# Mutating a minibinder against cytochrome c556

The target is cytochrome c556 from Idiomarinaceae.

Target sequence: MKKSLSVLFTAVALGLSTSAVADENAFNDGDKAVEYRQKALSVMQQNFAAMAEMVKGEVDYDAQVFANRANDFEKLAGIPWSGFAVEGAMPGDNSDALTAIWDNWEDFQERSNDLQQYASKLASAAESGSMDNIKPVFMDTAQTCKGCHDEYKD

Starting binder sequence: MTDEEIDAAIERNKERAARAEARGDTFDLIMRVLRIADLYRERGIDIRGLLEEALTSEWFKFILELLRKR

Modelled complex:
């Protein structure tokens, strides 16, 4: 009978769904917020690196591939910052982020907004399909990344 | 920063850049190269001389050329 299958399936499936994953999330728990922003930043950095390799010529430039990486980078550029505003996500809670972020919160937010604006400009430049148009905007974006890293990460 | 502190920071970032390059971490590599360029500027070192010193690092040379064109 099909009914004995549902009992075993329920125990297996629900057993996985009742763990700590369901109780807390990145938007209400400091340790989860740290994990969230680190993962979001890692994915963002991977898209940046893929673009950098094409800008350098280490990987052949493909206009559509570059535009895809730039579009994903733009979408990601708005995502990590929620992971800094959660209670318990401050430095000293097992995070590599410098306490200076929270001492200089307005500056940190301004830099994150600048990054998002430069990411948008880079995605627009990518639409041109011209590396000559891309390179100056790519470097402006890289300098924005560096600025935040210099101030707020070792 | 004193000149000695700047020089020590340059060496630390060169070591980190080399490790980032060895593990294929292009993002961290670029961040370290940009930091080194700023530290050299603070030390008063001309970018042309810096390019000659960096001839053995393709990423360093590439980033410095892009910075120079701006």
């Amino acid at each position: 009978m099909k009914k004995s299958l549902s009992v075993l399936f329920t125990a297996v499936a629900l057993g996985l769904s009742t763990s700590a994953v369901a109780d807390e999330n990145a938007f209400n728990d400091g340790d989860k917020a740290v994990e969230y922003r680190q993962k979001a930043l890692s994915v963002m950095q991977q898209n940046f690196a893929a673009m950098a390799e094409m800008v350098k010529g280490e990987v052949d430039y493909d206009a559509q591939v570059f535009a895809n990486r730039a579009n994903d980078f733009e979408k990601l550029a708005g995502i990590p910052w929620s992971g800094f505003a959660v209670e318990g996500a401050m430095p000293g809670d097992n995070s590599d982020a410098l306490t200076a972020i929270w001492d200089n919160w307005e500056d940190f937010q301004e830099r994150s907004n600048d990054l998002q604006q430069y990411a948008s400009k880079l995605a627009s430049a990518a639409e041109s399909g011209s590396m000559d148009n891309i390179k100056p905007v790519f470097m402006d974006t890289a300098q924005t990344c560096k600025g935040c890293h210099d101030e707020y990460k070792d | 920063m004193t000149d000695e502190e700047i020089d020590a920071a340059i060496e630390r970032n060169k070591e980190r850049a080399a490790r980032a390059e060895a593990r294929g971490d292009t993002f961290d590599l670029i961040m370290r190269v940009l930091r080194i360029a700023d530290l050299y500027r603070e030390r008063g070192i001309d970018i042309r001389g810096l390019l000659e010193e960096a001839l053995t690092s393709e990423w360093f040379k590439f980033i410095l050329e892009l910075l120079r064109k701006r």

All structures and binding effects here are computed and would need confirming by experiment.

## Step 1: Trp59→Tyr and Phe62→Glu

In the starting binder, our first parent, Trp59 lies against target Ala52, Glu53 and Lys56 and hydrogen-bonds to target Glu58. Phe62 rests on target Val55 and Lys56.

The modelled interaction gets much weaker, and the variant cannot be placed reliably. Shrinking one aromatic and replacing the other with a charge probably leaves this patch poorly covered, though either mutation could be responsible.

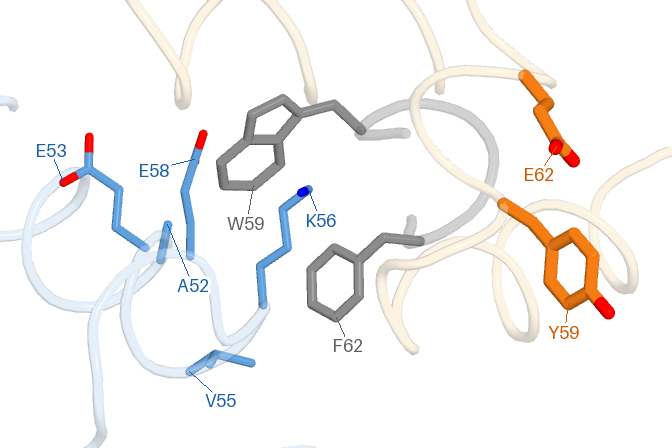
Trp59→Tyr and Phe62→Glu overlaid on the parent's pose near target Ala52, Val55 and Lys56, with old side chains gray, new ones orange and target residues blue. The close-ups each come from a single predicted structure, whose polar contacts are dashed; the discussion ignores those that don't recur across predictions.

## Step 2: Leu55→Pro and Thr56→Ser

These binder residues sit in a loop, without lasting contact with the target.

The pair is predicted to be beneficial and becomes the parent. Neither new residue engages the target, so contacts don't explain the gain. Proline restricts the backbone and might steady the loop leading into helix 4.

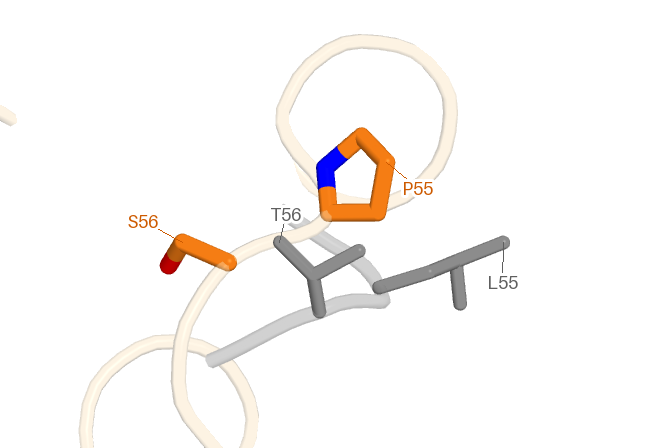
Leu55→Pro and Thr56→Ser, with no target residue close enough to draw.

## Step 3: Trp59→Tyr

Trp59, on helix 4, spans target Ala52, Glu53, Lys56 and Glu58, with a hydrogen bond to the last.

Tyrosine is predicted to be deleterious, so the parent stays. It reaches only Lys56, and binder Arg70 also loses its packing against target Met139. A single ring apparently cannot cover the same surface as tryptophan's fused rings.

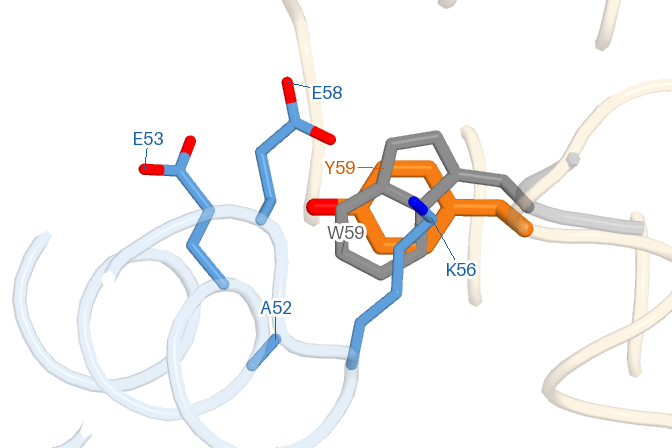
Trp59→Tyr beside target Ala52, Glu53, Lys56 and Glu58.

## Step 4: Phe62→His and Leu67→Ala

Both positions are on helix 4, where Phe62 meets target Val55 and Lys56, and Leu67 meets target Met139.

This combination is predicted to be strongly deleterious, with no dependable bound arrangement. Histidine is more polar than phenylalanine and alanine much shorter than leucine, so both may give up hydrophobic packing.

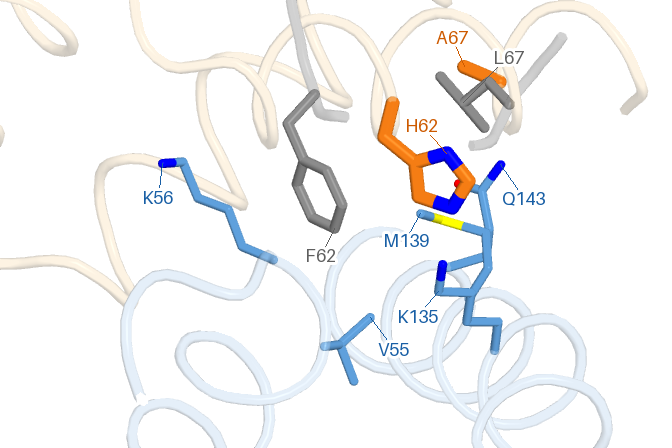
Phe62→His and Leu67→Ala overlaid on the parent's pose near target Val55, Lys56 and Met139.

## Step 5: Leu34→Gln

Leu34, on helix 2, nestles against target Ala142 and Lys146.

This mutation alone makes the modelled interaction much weaker and leaves the docking uncertain. Alanine's methyl group and lysine's carbon chain offer a nonpolar surface, where an amide would probably shed water without finding hydrogen-bond partners.

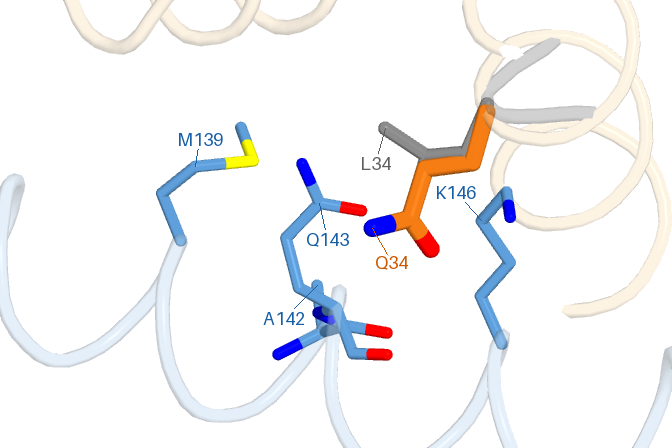
Leu34→Gln overlaid on the parent's pose near target Ala142 and Lys146.

## Step 6: Phe27→Asp and Phe62→Glu

Phe27, on helix 2, sits among target Gln45, Phe48, Cys145 and His149. Phe62 covers target Val55 and Lys56.

The predicted effect is severely deleterious, and no convincing complex emerges. Carboxylates are costly to bury, which could account for a loss at either site.

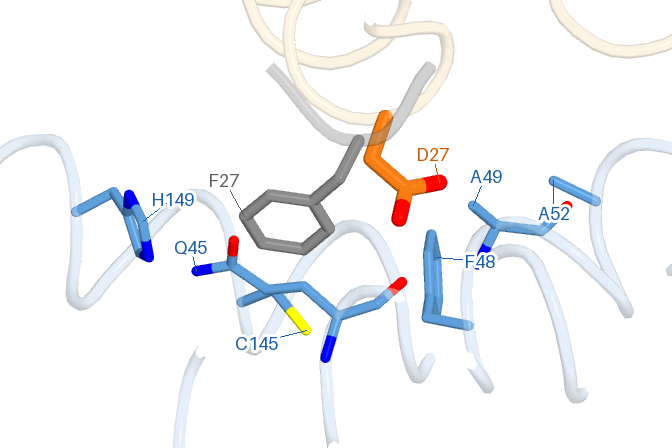
Phe27→Asp overlaid on the parent's pose near target Gln45, Phe48, Cys145 and His149.

## Step 7: Thr26→Ile

Thr26, at the start of helix 2, touches target Ala49.

The modelled interaction gets stronger, and Ile26 is carried forward. It contacts target Glu53 as well as Ala49, while binder Leu34 gains target Gln143. Isoleucine keeps threonine's branched shape but is larger and nonpolar, which likely suits alanine and the carbon stem of glutamate.

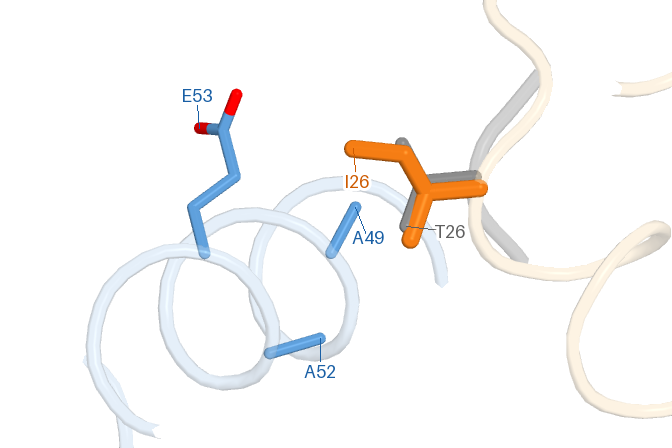
Thr26→Ile beside target Ala49, Ala52 and Glu53.

## Step 8: Val33→Ile and Gly49→Lys

Neither binder Val33 in helix 2 nor Gly49 in helix 3 makes a persistent target contact.

Together the mutations are predicted to be beneficial, and both join the parent. The new residues also stay clear of the target, so any explanation is indirect. Isoleucine may fill out the binder's own packing, and lysine generally favors a helix more than glycine does.

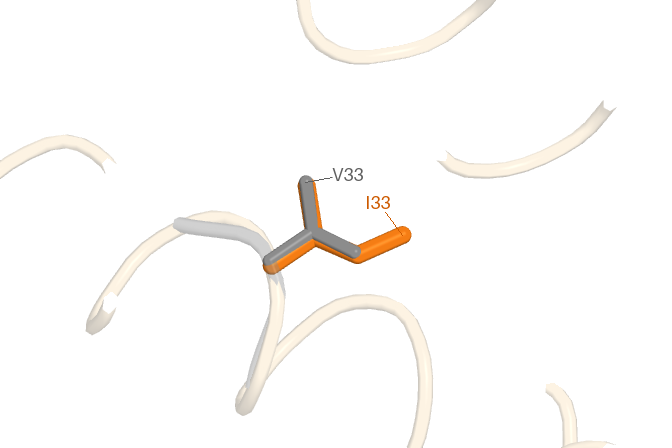
Val33→Ile, with no target residue within drawing range.

## Step 9: Arg35→Ala and Trp59→Thr

Binder Arg35 forms a salt bridge with target Asp150, and Trp59 stretches across target Ala52, Glu53, Lys56 and Glu58.

The modelled interaction weakens sharply. Ala35 only grazes target Lys146, and Thr59 retains just Lys56, to which it hydrogen-bonds. Binder Ile26 picks up target Ala52, but binder Glu58 now lies near the like-charged target Glu58. Given step 3, losing tryptophan is a likely contributor.

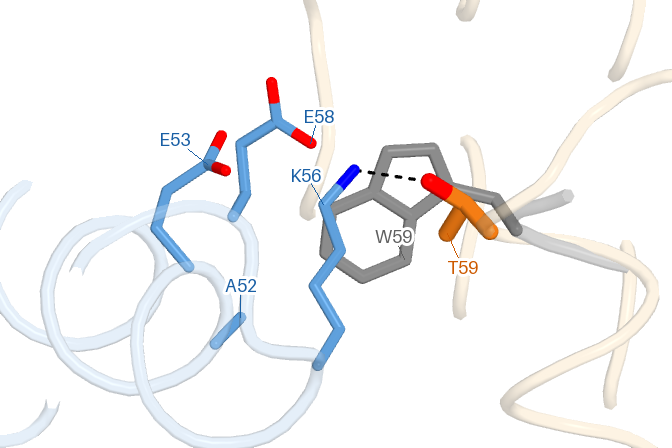
Trp59→Thr beside target Ala52, Glu53, Lys56 and Glu58.

## Step 10: Arg16→Gln and Met31→Phe

Arg16, on helix 1, brushes target Asp154. Met31, on helix 2, leans on target Cys145 and Lys146.

The pair is predicted to be strongly deleterious. Gln16 has no regular partner, while Phe31 adds target Phe48, Ala142 and His149. Meanwhile, binder Ile26 loses target Ala49, Phe27 loses Cys145, and Trp59 loses Glu53. The rigid ring may be displacing its neighbours, which would show how one residue can touch more at the interface's expense.

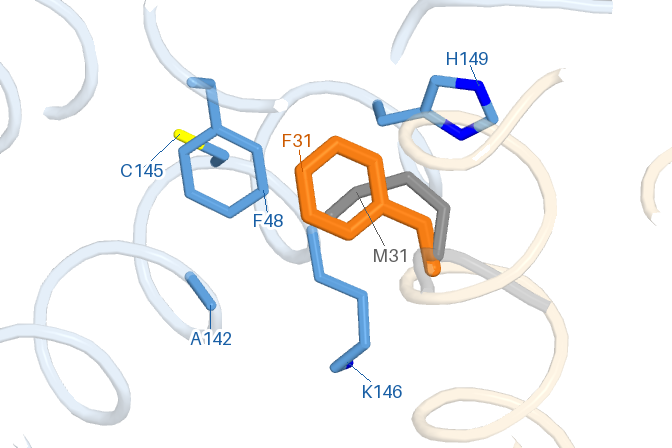
Met31→Phe among target Phe48, Ala142, Cys145, Lys146 and His149.

## Step 11: Phe27→Ala and Leu34→Val

Phe27 contacts target Gln45, Phe48, Cys145 and His149, while Leu34 contacts target Ala142, Gln143 and Lys146.

With both shortened, the modelled interaction gets much weaker. Ala27 no longer reaches Cys145 or His149, and Val34 misses Ala142. Binder Arg12 and Asn13 gain polar contacts with target Asp150, and Arg16 settles against target Asp154, but these apparently cannot replace the lost packing.

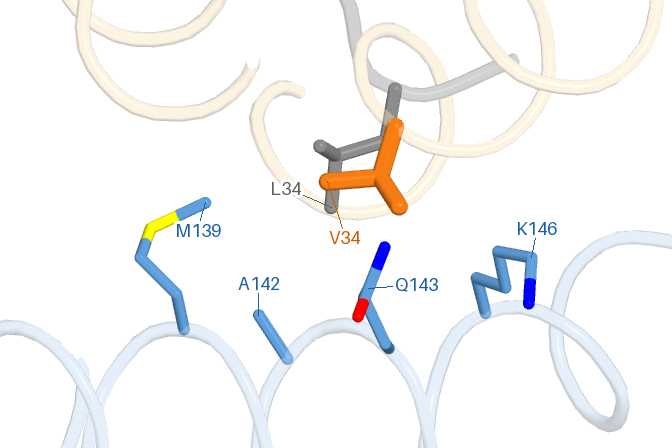
Leu34→Val near target Ala142, Gln143 and Lys146.

## Step 12: Arg32→Gln and Arg35→Lys

On helix 2, Arg32 has no stable target partner, whereas Arg35 pairs with target Asp150.

The change is predicted to be neutral, and the parent is retained. Gln32 stays off the target, and Lys35 touches Asp150 without a salt bridge. That bridge may be worth little, as is common where water competes for the charges.

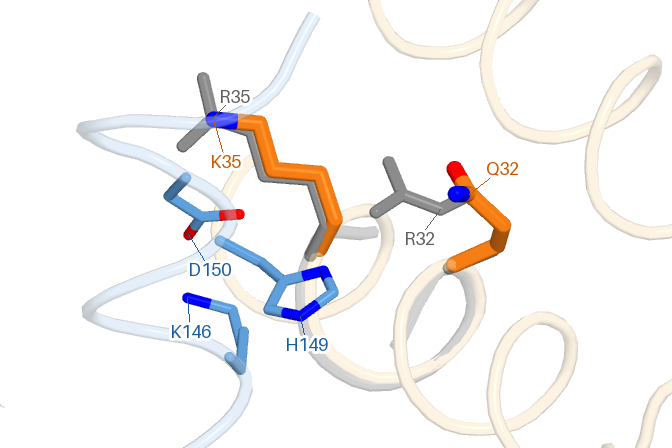
Arg35→Lys and Arg32→Gln, with target Lys146, His149 and Asp150.

## Step 13: Ile36→Val and Lys69→Ser

Ile36 in helix 2 and Lys69 in helix 4 both lack sustained target contacts.

The modelled interaction is essentially unchanged, so neither mutation is kept. The replacements also sit off the interface, and the binder seems to tolerate the smaller side chains.

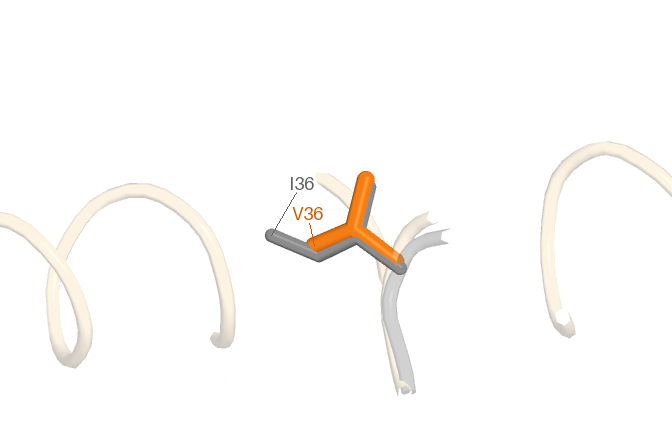
Ile36→Val, with no target residue near enough to show.

## Step 14: Leu34→Phe

Leu34 occupies the site formed by target Ala142, Gln143 and Lys146.

Phenylalanine weakens the modelled interaction, though less than glutamine did. It gains target Met139 but loses Gln143, and binder Asp38 stops packing against Lys146. Nonpolar character seems to be only part of the requirement, with leucine's shape fitting better than a flat ring.

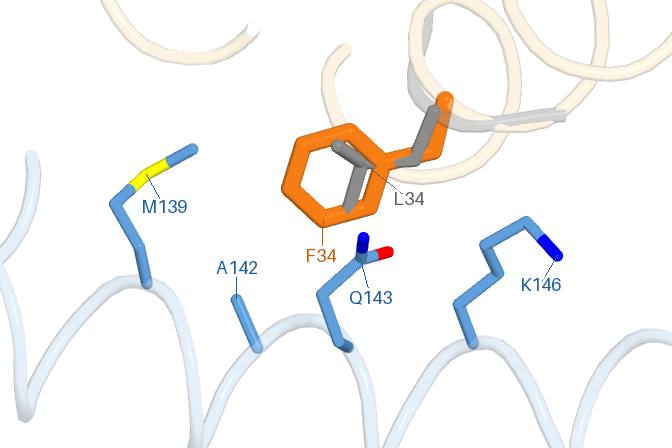
Leu34→Phe beside target Met139, Ala142, Gln143 and Lys146.

## Step 15: Arg32→Ala and Trp59→Tyr

Binder Arg32 is off the interface, and Trp59 covers target Ala52, Glu53, Lys56 and Glu58.

The combination is predicted to be highly deleterious. Ala32 stays off the target and Tyr59 again holds only Lys56. Binder Leu34 also loses target Gln143, and Arg35 loses its salt bridge. The drop exceeds that in step 3, but the parent has changed too, so the difference cannot be pinned on Ala32.

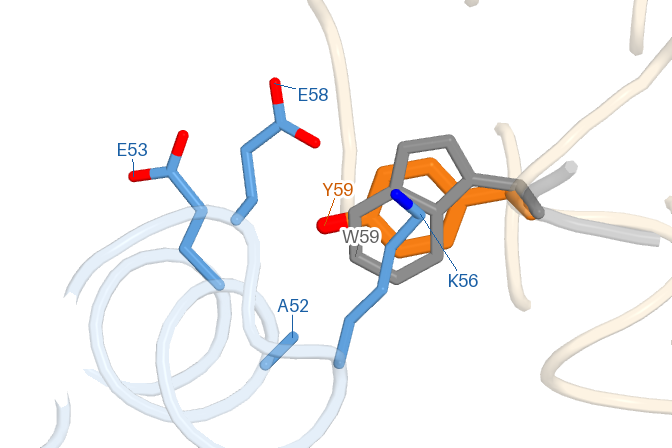
Trp59→Tyr with target Ala52, Glu53, Lys56 and Glu58.

## Step 16: Phe62→His and Leu67→Gln

Phe62 lies over target Val55 and Lys56, and Leu67 over target Met139.

The modelled interaction gets far weaker, leaving the binder's placement unresolved. Unlike alanine in step 4, glutamine preserves bulk at position 67, so size there is not enough. Both variants share His62, however, which could explain both losses by itself.

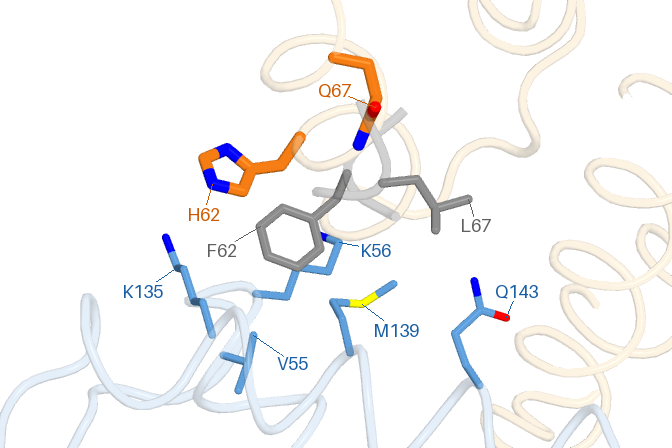
Leu67→Gln and Phe62→His overlaid on the parent's pose near target Val55, Lys56 and Met139.

## Step 17: Ile30→Ser and Met31→Gln

On helix 2, Ile30 lightly touches target Phe48 and Ala52, while Met31 meets target Cys145 and Lys146.

A strongly deleterious effect is predicted, with no trustworthy binding geometry. Adjacent polar replacements probably disrupt the hydrophobic face of this helix, though their separate effects are unknown.

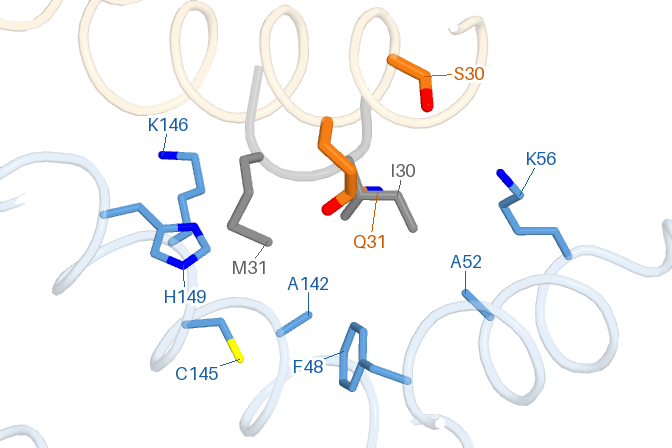
Met31→Gln and Ile30→Ser near target Phe48, Ala52, Cys145 and Lys146.

## Step 18: Leu34→Asn

Leu34 is seated against target Ala142, Gln143 and Lys146.

Asparagine makes the modelled interaction much weaker, and the binder has no well-defined position. Its branching resembles leucine's, so together with glutamine and phenylalanine it suggests that the site needs both the shape and the hydrophobicity.

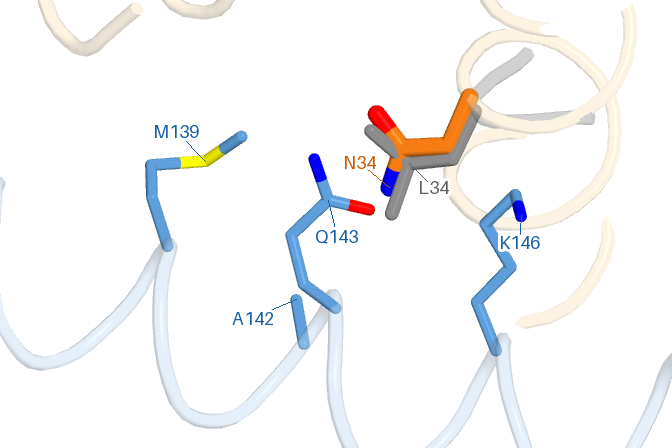
Leu34→Asn overlaid on the parent's pose near target Ala142, Gln143 and Lys146.

## Step 19: Arg35→Ile

Binder Arg35 reaches target Asp150 through its salt bridge.

Isoleucine is predicted to be neutral and is not carried forward. It gives up the bridge and rests against target Lys146, which may compensate. As in step 12, the bridge looks dispensable, pointing further toward Trp59→Thr as the main problem in step 9.

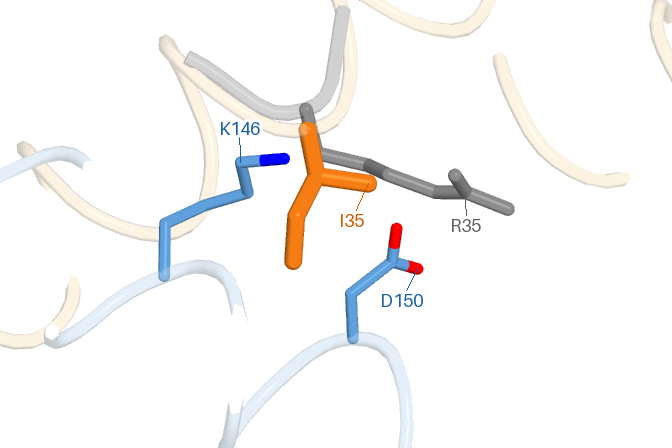
Arg35→Ile beside target Lys146 and Asp150.

## The final design and what the target favors

The best design is the parent from step 8, carrying Thr26→Ile, Val33→Ile, Gly49→Lys, Leu55→Pro and Thr56→Ser. Its modelled interaction is much stronger than the starting binder's, and its interface is confidently predicted.

Final binder sequence: MTDEEIDAAIERNKERAARAEARGDIFDLIMRILRIADLYRERGIDIRKLLEEAPSSEWFKFILELLRKR

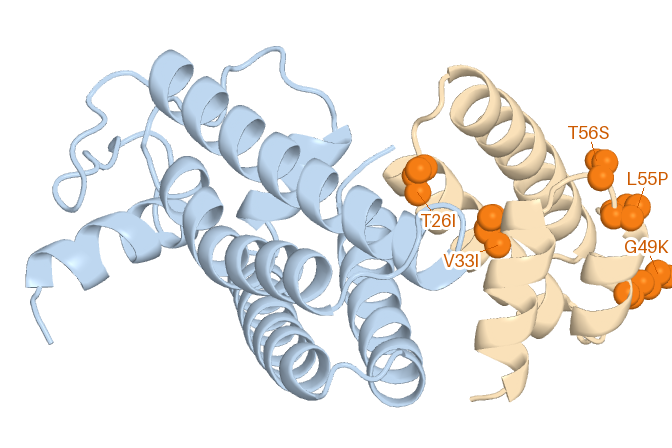
The final complex, with the target pale blue, the binder pale orange and side chains that differ from the start as orange spheres.

The predictions favor a closely fitted hydrophobic face on binder helices 2 and 4. Single mutations give the clearest evidence: isoleucine at 26 against target Ala49 and Glu53, leucine at 34 against target Ala142, Gln143 and Lys146, and tryptophan at 59 across target Ala52, Glu53, Lys56 and Glu58.

Paired mutations argue less directly for keeping binder Phe27 by target Phe48 and His149, flexible Met31 by Cys145, Phe62 by Val55, and Leu67 by Met139. Position 35 accepts charged or nonpolar side chains. The salt bridges from binder Asp38, Glu58 and Arg70 to target Lys146, Lys56 and Asp140, respectively, remain untested. Changes away from the interface can also help, presumably through the binder's fold.

The predictions disfavor polar or charged residues at the hydrophobic contacts, smaller replacements for Trp59, and bulky rings at 34 and probably 31.